Side-chain swaps in a nanobody against a MoaD/ThiS family protein

An arginine on a helix of the target, a MoaD/ThiS family protein, reaches both the framework and the CDR3 loop of the starting nanobody. Nothing here is measured in a laboratory: all structures and outcomes are computed.

Target sequence: MMRIILNAFSFLRDTLRLQGIEPIEAPMEITPPCDVHTLIATLGLKPEEVEAVFINRVVMPKETLLKDNDRVALLPPGTPGSYRLMLGIKDASGA

Starting nanobody: EVQLVESGGGVVQPGGSLRLSCAASGSISTFDLMAWYRQAPGKQRELVALIRIDGTTKSADSVKGRFTISRVNAKDTVYLQMNSLRPEDTALYYCYMENEKIWGADRYWGQGTLVTVSS

The two are predicted to dock like this:
């Protein structure tokens, strides 16, 4: 078993909360090997519900194999506004 | 520092109704999500219903058709209308509000209001 830190965004949080799964900074045990596609299925999410994934603050393909202590953020299909919020978190670079 | 204060809890017979209120000390129009959670004795806290800033609502299967979440931005207040109450709805009900971040959230909790459903 290995452990990741799960984060979900927007409507994915709602879906997970209704299933009783904590969607914010939540430790989760997974069975390796596990890519993001497998994680999505394990969480009971449909593939089309996750448009993008961040692993350790970097946008990564869903084929990426997860490693112990990875911080994984799952993002749903979004509007340009949702995308800008996601991409612009503290991008002001401490200005 | 937004403060959330719940009210409207009490003792009610099965089949009765209650309306919970959650008054915020600041504008609720800035939160991405507002919700009610509940925690029964010896159980984990669970989501009851949520309302997003765009008006979208969702609720747990156990309360669908009986509980309705709503908000009035002008009063900075979120409501939970609870109808057809059952003994299993007995719990401490918490108001919750959040602003989303890609890594985490700004989260705010009330102190809770007790709902007891007993004959």
């Amino acid at each position: 078993m290995m452990r990741i830190i799960l984060n979900a965004f927007s409507f994915l949080r709602d879906t997970l909360r209704l299933q009783g799964i904590e969607p914010i900074e939540a430790p989760m045990e997974i069975t390796p090997p596990c890519d993001v596609h497998t994680l999505i299925a394990t969480l009971g999410l449909k593939p089309e519900e996750v448009e993008a994934v961040f692993i350790n603050r970097v946008v990564m393909p869903k084929e990426t194999l997860l490693k112990d202590n990875d911080r994984v953020a799952l993002l749903p299909p979004g509007t340009p506004g949702s995308y800008r919020l996601m991409l612009g978190i503290k991008d002001a670079s401490g200005a | 520092e937004v403060q959330l204060v719940e009210s409207g809890g009490g003792v009610v017979q099965p089949g009765g109704s209650l309306r919970l209120s959650c008054a915020a000390s600041g504008s609720i129009s800035t939160f991405d999500l507002m919700a009610w959670y509940r925690q029964a004795p010896g159980k984990q806290r669970e989501l009851v219903a949520l309302i997003r800033i765009d008006g979208t609502t969702k609720s747990a299967d156990s309360v669908k058709g009986r509980f309705t979440i709503s908000r009035v931005n002008a009063k900075d207040t979120v409501y939970l209308q609870m109808n057809s109450l059952r003994p299993e709805d007995t719990a401490l009900y918490y108001c919750y509000m959040e602003n989303e971040k890609i890594w985490g959230a700004d989260r705010y909790w009330g102190q809770g209001t007790l709902v007891t459903v007993s004959s």

Numbering is sequential along each chain, with no antibody scheme applied. The arginine is the target's Arg17, near Arg13 and Asp14. Every swap is in the binder, and each design is made from, and compared with, the best design so far.

The first design is p.Lys101Tyr + p.Gly104Lys, both in CDR3, where each old residue makes a backbone hydrogen bond to the target's Arg13. Provided these swaps are present, the binder's predicted hold tightens greatly, and both are carried forward. Tyr101 keeps its backbone bond and lies against the target's Gly88, while Lys104 forms a salt bridge with the target's Asp91. Either the ring or the charge pair could explain the gain.

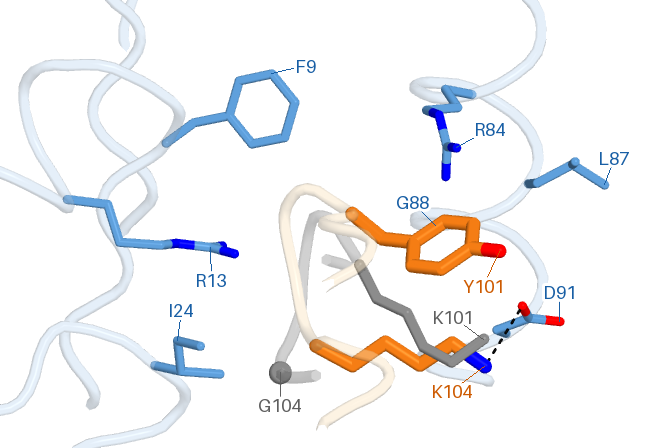
p.Lys101Tyr + p.Gly104Lys near the target's Arg13, Gly88 and Asp91, with old side chains gray, new ones orange and target residues blue. These views use one predicted model apiece and draw its polar contacts as dashes; the text follows the consensus of the predictions, so the two can differ.

In p.Tyr96Leu + p.Glu98Asp, also in CDR3, the old tyrosine grazes the target's Arg17 and the glutamate bridges to Arg13 and Arg17. The pair is evaluated for binding, and the computed call is strongly unfavorable. The binder shifts, Leu96 has no lasting contact, and Asp98 pairs only with Arg17. Aspartate may be too short to preserve the arrangement, although the missing ring could also matter.

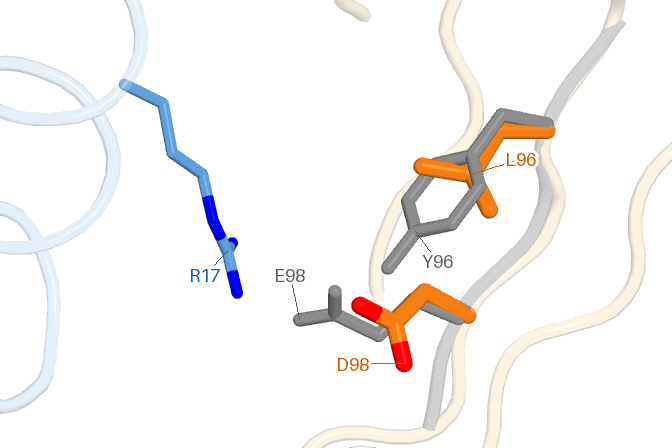
p.Tyr96Leu + p.Glu98Asp beside the target's Arg17, with the old binder laid onto the new pose.

Next comes p.Ser59Asp + p.Arg107Leu. Ser59 in CDR2 brushes the target's Leu18, and Arg107 in CDR3 pairs with the target's Glu22 while lying near the like-charged Arg17. When it comes to these swaps, predicted binding gets much worse. Asp59 remains marginal and Leu107 makes no steady contact, suggesting that the salt bridge outweighs any repulsion from Arg17.

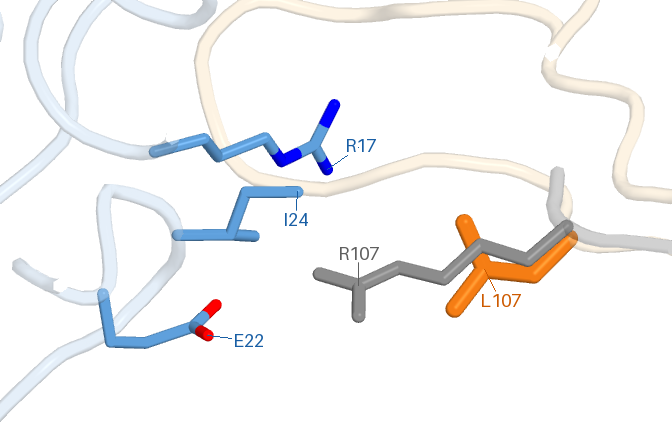
p.Arg107Leu with the target's Arg17, Glu22 and Ile24.

The design p.Asp32Tyr + p.Leu50Asp alters a CDR1 aspartate paired with the target's Arg84 and a CDR2 leucine resting on the target's Asp14. With both present, the modelled hold loosens sharply. The binder cannot be placed reliably, so its new contacts are unknown. Losing a salt bridge and setting one carboxylate beside another are both plausible costs.

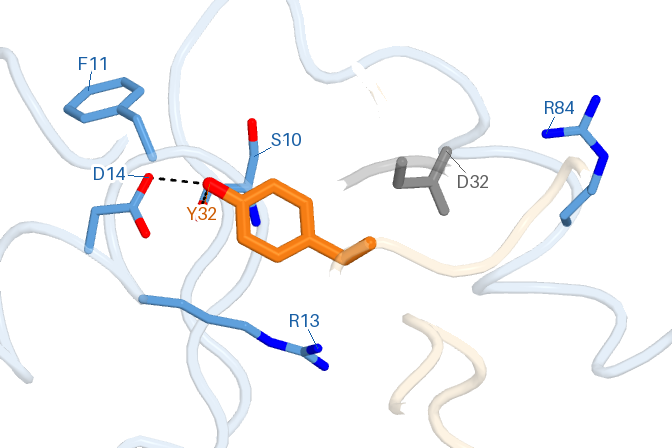
p.Asp32Tyr with the target's Asp14 and Arg84.

In p.Asp32Tyr + p.Tyr101Asn, the same Arg84 partner is exchanged along with the ring that covers the target's Gly88 and bonds to Arg13 through its backbone. The predicted effect on binding is strongly unfavorable. Again no dependable pose emerges. The shared swap casts suspicion on Tyr32, but asparagine also offers much less packing surface than tyrosine.

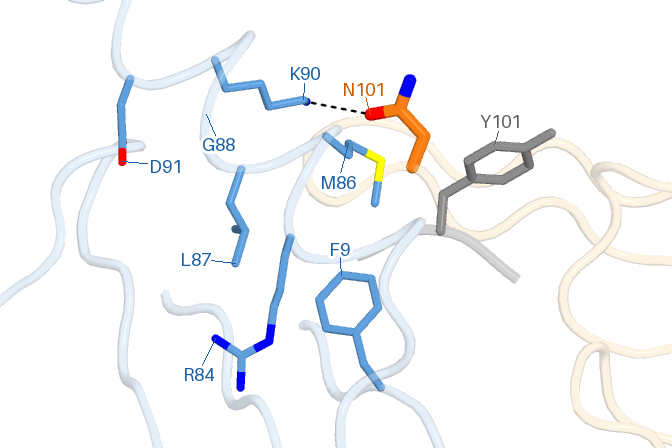
p.Tyr101Asn with the target's Met86, Gly88 and Lys90.

The CDR3 pair p.Glu98Tyr + p.Ala105Tyr replaces the glutamate that engages the target's Arg13 and Arg17, and an alanine at the fringe of Arg13 and Ile24. Here, expected binding gets far worse. The placement is too uncertain to read contacts from. Tyrosine cannot supply the lost negative charge, and the added rings may crowd the loop.

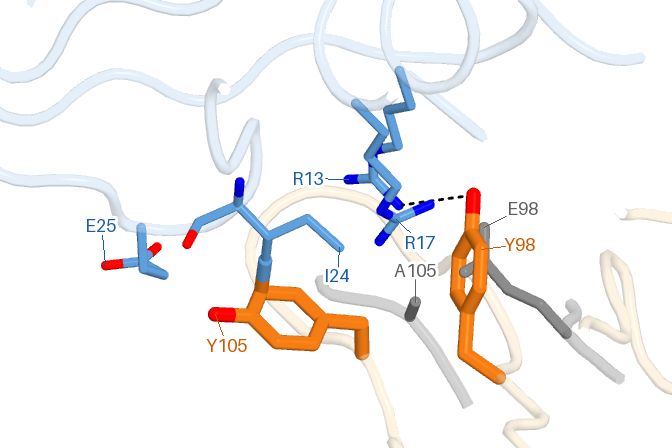
p.Glu98Tyr + p.Ala105Tyr with the target's Arg13, Arg17 and Ile24.

In p.Glu98Lys + p.Glu100Phe, that bridging glutamate changes together with CDR3's Glu100, which lies on the target's Phe9 and hydrogen-bonds to the Ser10 backbone. Provided both swaps are present, the predicted hold weakens greatly. No reliable complex is obtained. Removing two acids and adding a base probably suits the arginine-bearing helix poorly.

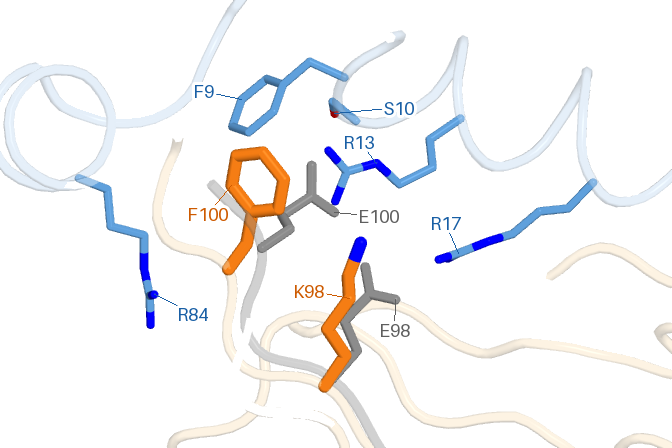
p.Glu98Lys + p.Glu100Phe with the target's Phe9, Ser10, Arg13 and Arg17, the variant laid onto the earlier pose.

The design p.Arg52His + p.Glu100Val changes Glu100 and a CDR2 arginine that bonds to the target's Ser10 backbone, packs against Ser10 and Phe11, and pairs with Asp14. On evaluation, the computed call is highly unfavorable. His52 reaches only Asp14, Val100 sits against Arg13 and Ile24, and the binder's Glu98 and Tyr101 lose their bonds to Arg13. The shorter side chains apparently cannot anchor the region around Ser10.

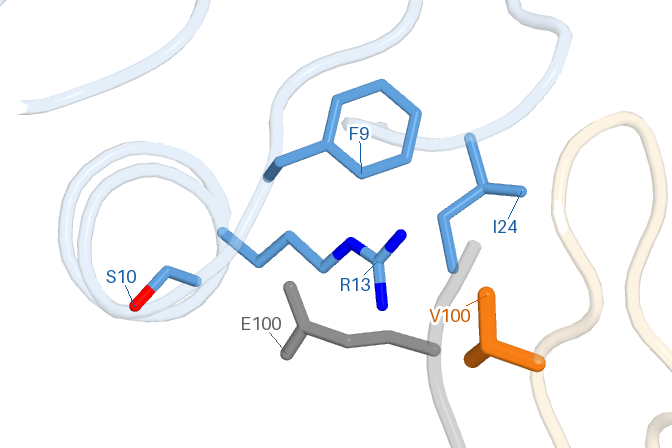
p.Glu100Val with the target's Phe9, Ser10, Arg13 and Ile24.

In p.Leu33Phe + p.Leu50Lys, the CDR1 leucine skims the target's Asp14 and Arg17, while Leu50 packs against Asp14. As for this pair, predicted binding gets much worse. The model settles on no trustworthy pose, although lysine might in principle pair with Asp14. Position 50 may need a compact nonpolar group, or Phe33 may be too bulky.

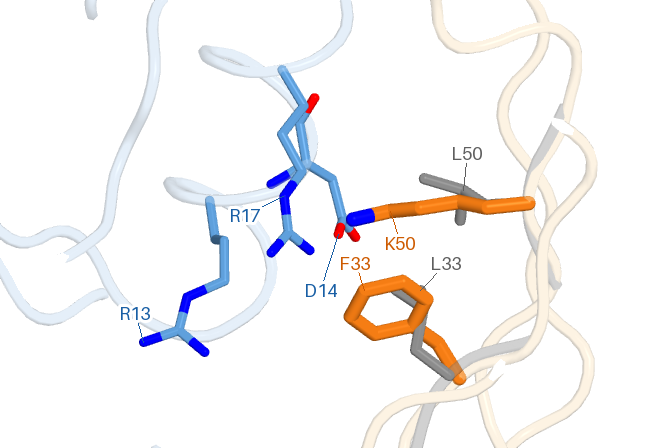
p.Leu33Phe + p.Leu50Lys with the target's Arg13, Asp14 and Arg17, the variant laid onto the earlier pose.

The next design is p.Asp54Ser + p.Trp103Tyr. The CDR2 aspartate lightly meets the target's Phe11, and the CDR3 tryptophan spreads over the target's Asn7, Phe54, Arg57, Arg71, Val72, Ala73 and Ala92. With these swaps, the modelled hold tightens, and both are kept. Ser54 has no steady partner, Tyr103 retains Asn7, Arg57, Arg71 and Ala73, and the binder's Ile102 gains a backbone bond to Arg13 as Glu100 loses its bond to Ser10. The smaller ring may seat the loop better, though removing the acid could contribute.

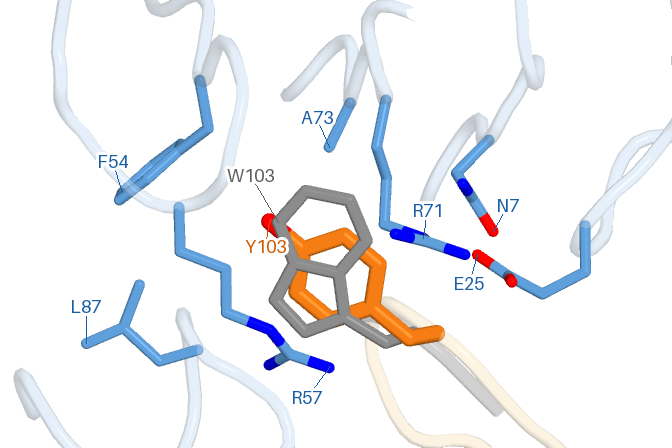
p.Trp103Tyr with the target's Asn7, Phe54, Arg57, Arg71 and Ala73.

In p.Leu50Phe + p.Ile102Arg, Leu50 starts against the target's Asp14, while CDR3's Ile102 nestles among the target's Phe9, Leu75 and Leu85 and bonds to Arg13 through its backbone. The predicted verdict on binding is strongly unfavorable. Phe50 adds contact with Leu18 and Arg102 pairs with Asp91, but the packing on Leu75 and Leu85 disappears, and the binder's Arg52 leaves Ser10. A new salt bridge seems poor compensation for that hydrophobic fit.

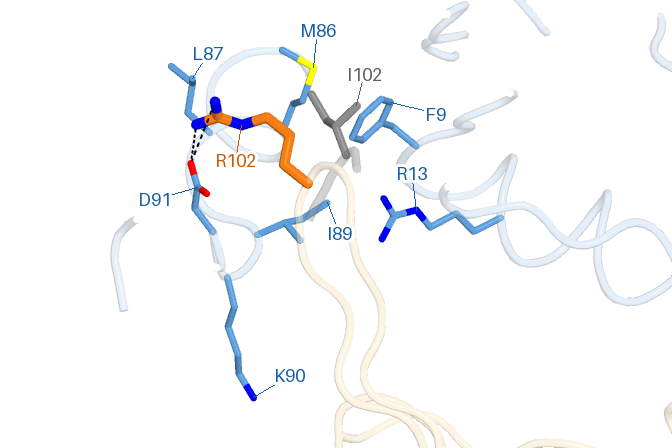
p.Ile102Arg with the target's Phe9, Arg13 and Asp91.

The pair p.Tyr101Val + p.Ile102Val changes the same isoleucine and its neighbor, which also has a backbone bond to the target's Arg13. When it comes to these valines, computed binding gets far worse. Val101 keeps its bond, but Val102 moves to the target's Met86 and Leu87, and the binder's Tyr103 slips off Arg71 and Ala73. Smaller side chains may leave the loop tip poorly seated.

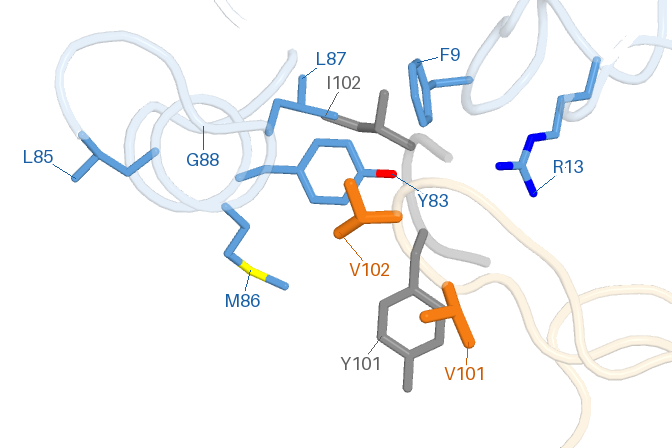
p.Tyr101Val + p.Ile102Val with the target's Phe9, Arg13, Met86 and Leu87.

In p.Tyr101His + p.Tyr103Phe, one tyrosine provides that backbone bond, and the other lies on the target's Asn7, Arg57, Arg71 and Ala73. Provided both are replaced, the predicted hold loosens greatly. His101 preserves the bond, Phe103 trades Asn7 and Arg71 for the target's Phe54, and the binder's Ile102 loses its bond to Arg13. Hydrogen bonds gained elsewhere, to Arg17 and Ser10, do not compensate. The hydroxyl at 103 may suit its polar surroundings, but His101 could equally be responsible.

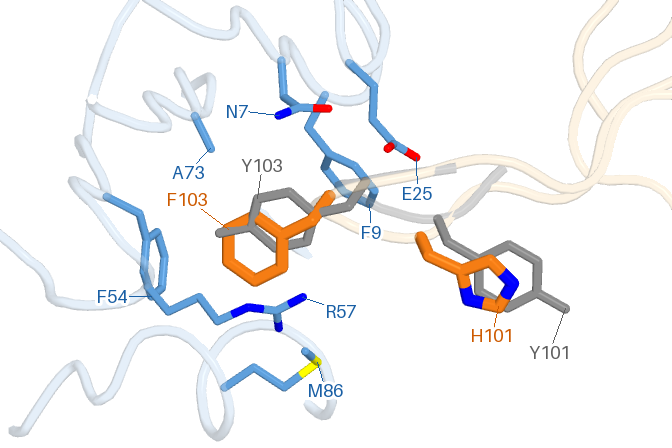
p.Tyr101His + p.Tyr103Phe with the target's Asn7, Phe54, Arg57 and Ala73.

The design p.Leu33Val + p.Tyr96Phe alters peripheral residues: the leucine grazes the target's Asp14 and Arg17, and the tyrosine grazes Arg17. Evaluated for binding, it receives a favorable computed call, and both swaps are carried forward. Val33 makes no lasting contact and Phe96 stays marginal, while the binder's Glu98 loses its bridge to Arg13 and nears the like-charged Glu22. These contacts do not explain the gain.

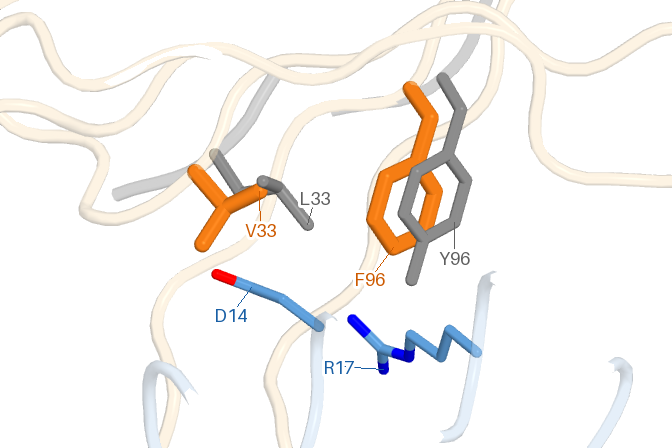
p.Leu33Val + p.Tyr96Phe with the target's Asp14 and Arg17.

In p.Phe31Trp + p.Glu98Ile, the CDR1 phenylalanine has no steady target partner, and the glutamate pairs with the target's Arg17 while close to Glu22. Now, with these swaps, predicted binding gets much worse. Trp31 remains unengaged, Ile98 only skims Arg17, and the binder shifts, pulling its Arg52 away from the target's Ser10 and Phe11. The lost salt bridge is the likelier cause.

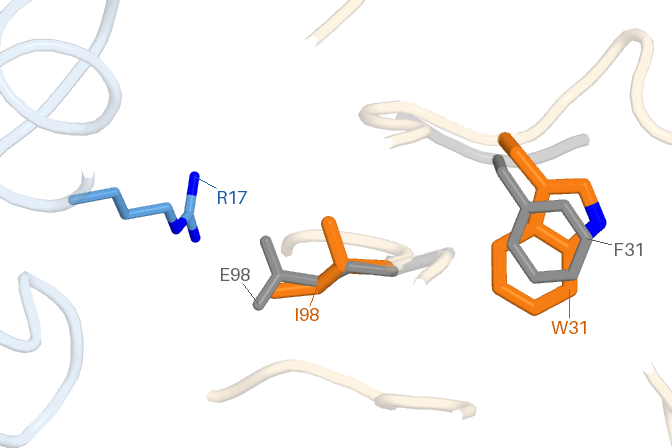
p.Phe31Trp + p.Glu98Ile beside the target's Arg17, with the old binder laid onto the new pose.

In p.Tyr101Arg + p.Tyr103Ala, Tyr101 bonds to the target's Arg13 and covers Gly88 and Lys90, while Tyr103 occupies the patch around Arg57 and Arg71. With both swaps present, the modelled hold loosens sharply. The pose moves, Arg101 merely brushes the target's Met86, Ala103 has no steady contact, and the binder's Ile102 leaves Phe9 and Arg13. The rings probably help position the whole loop tip.

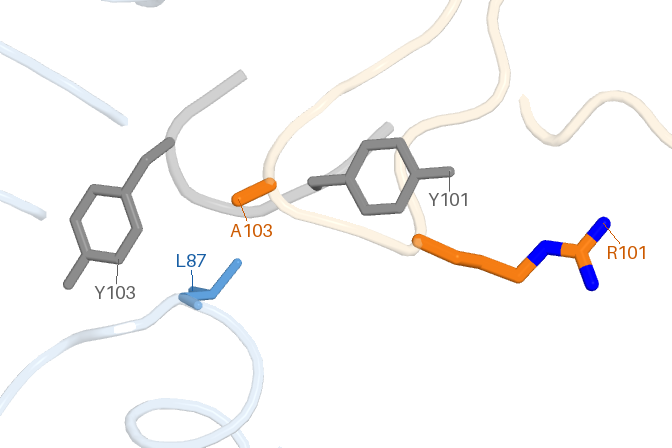
p.Tyr101Arg + p.Tyr103Ala near the target's Leu87, with the old binder laid onto the new pose.

The best design overall is p.Leu33Val + p.Asp54Ser + p.Tyr96Phe + p.Lys101Tyr + p.Trp103Tyr + p.Gly104Lys. It has a confidently modelled interface and is predicted to bind far better than the start.

Final nanobody: EVQLVESGGGVVQPGGSLRLSCAASGSISTFDVMAWYRQAPGKQRELVALIRISGTTKSADSVKGRFTISRVNAKDTVYLQMNSLRPEDTALYYCFMENEYIYKADRYWGQGTLVTVSS

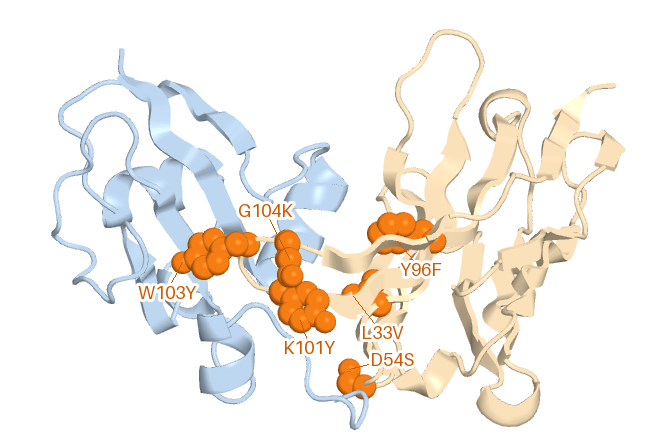
The whole final complex, with the target pale blue, the binder pale orange and side chains that differ from the start as orange spheres.

Because the swaps come in pairs, preferences at single positions are inferences. The predictions favor a CDR3 tip with tyrosine at 101 over the target's Gly88 and Lys90, isoleucine at 102 among Phe9, Leu75 and Leu85, and tyrosine at 103 against Asn7, Arg57, Arg71 and Ala73, with the backbone at 101 and 102 bonded to Arg13. They also favor long, complementary charged side chains: the binder's Glu98 for the target's Arg17, Glu100 for Arg13, Arg52 for Asp14 and Arg107 for Glu22. The binder's Leu47 and Leu50 supply nonpolar packing along the helix. Lys104 accompanies the large predicted gain, although its bridge to Asp91 is not among the final contacts.

The predictions disfavor shortening or removing those charged side chains, replacing the binder's Asp32 with tyrosine, putting a charge or a ring at 50, and shrinking or charging the tip at 101 and 102. At 103 they favor tyrosine over phenylalanine or alanine, even when an alternative design gains contacts elsewhere.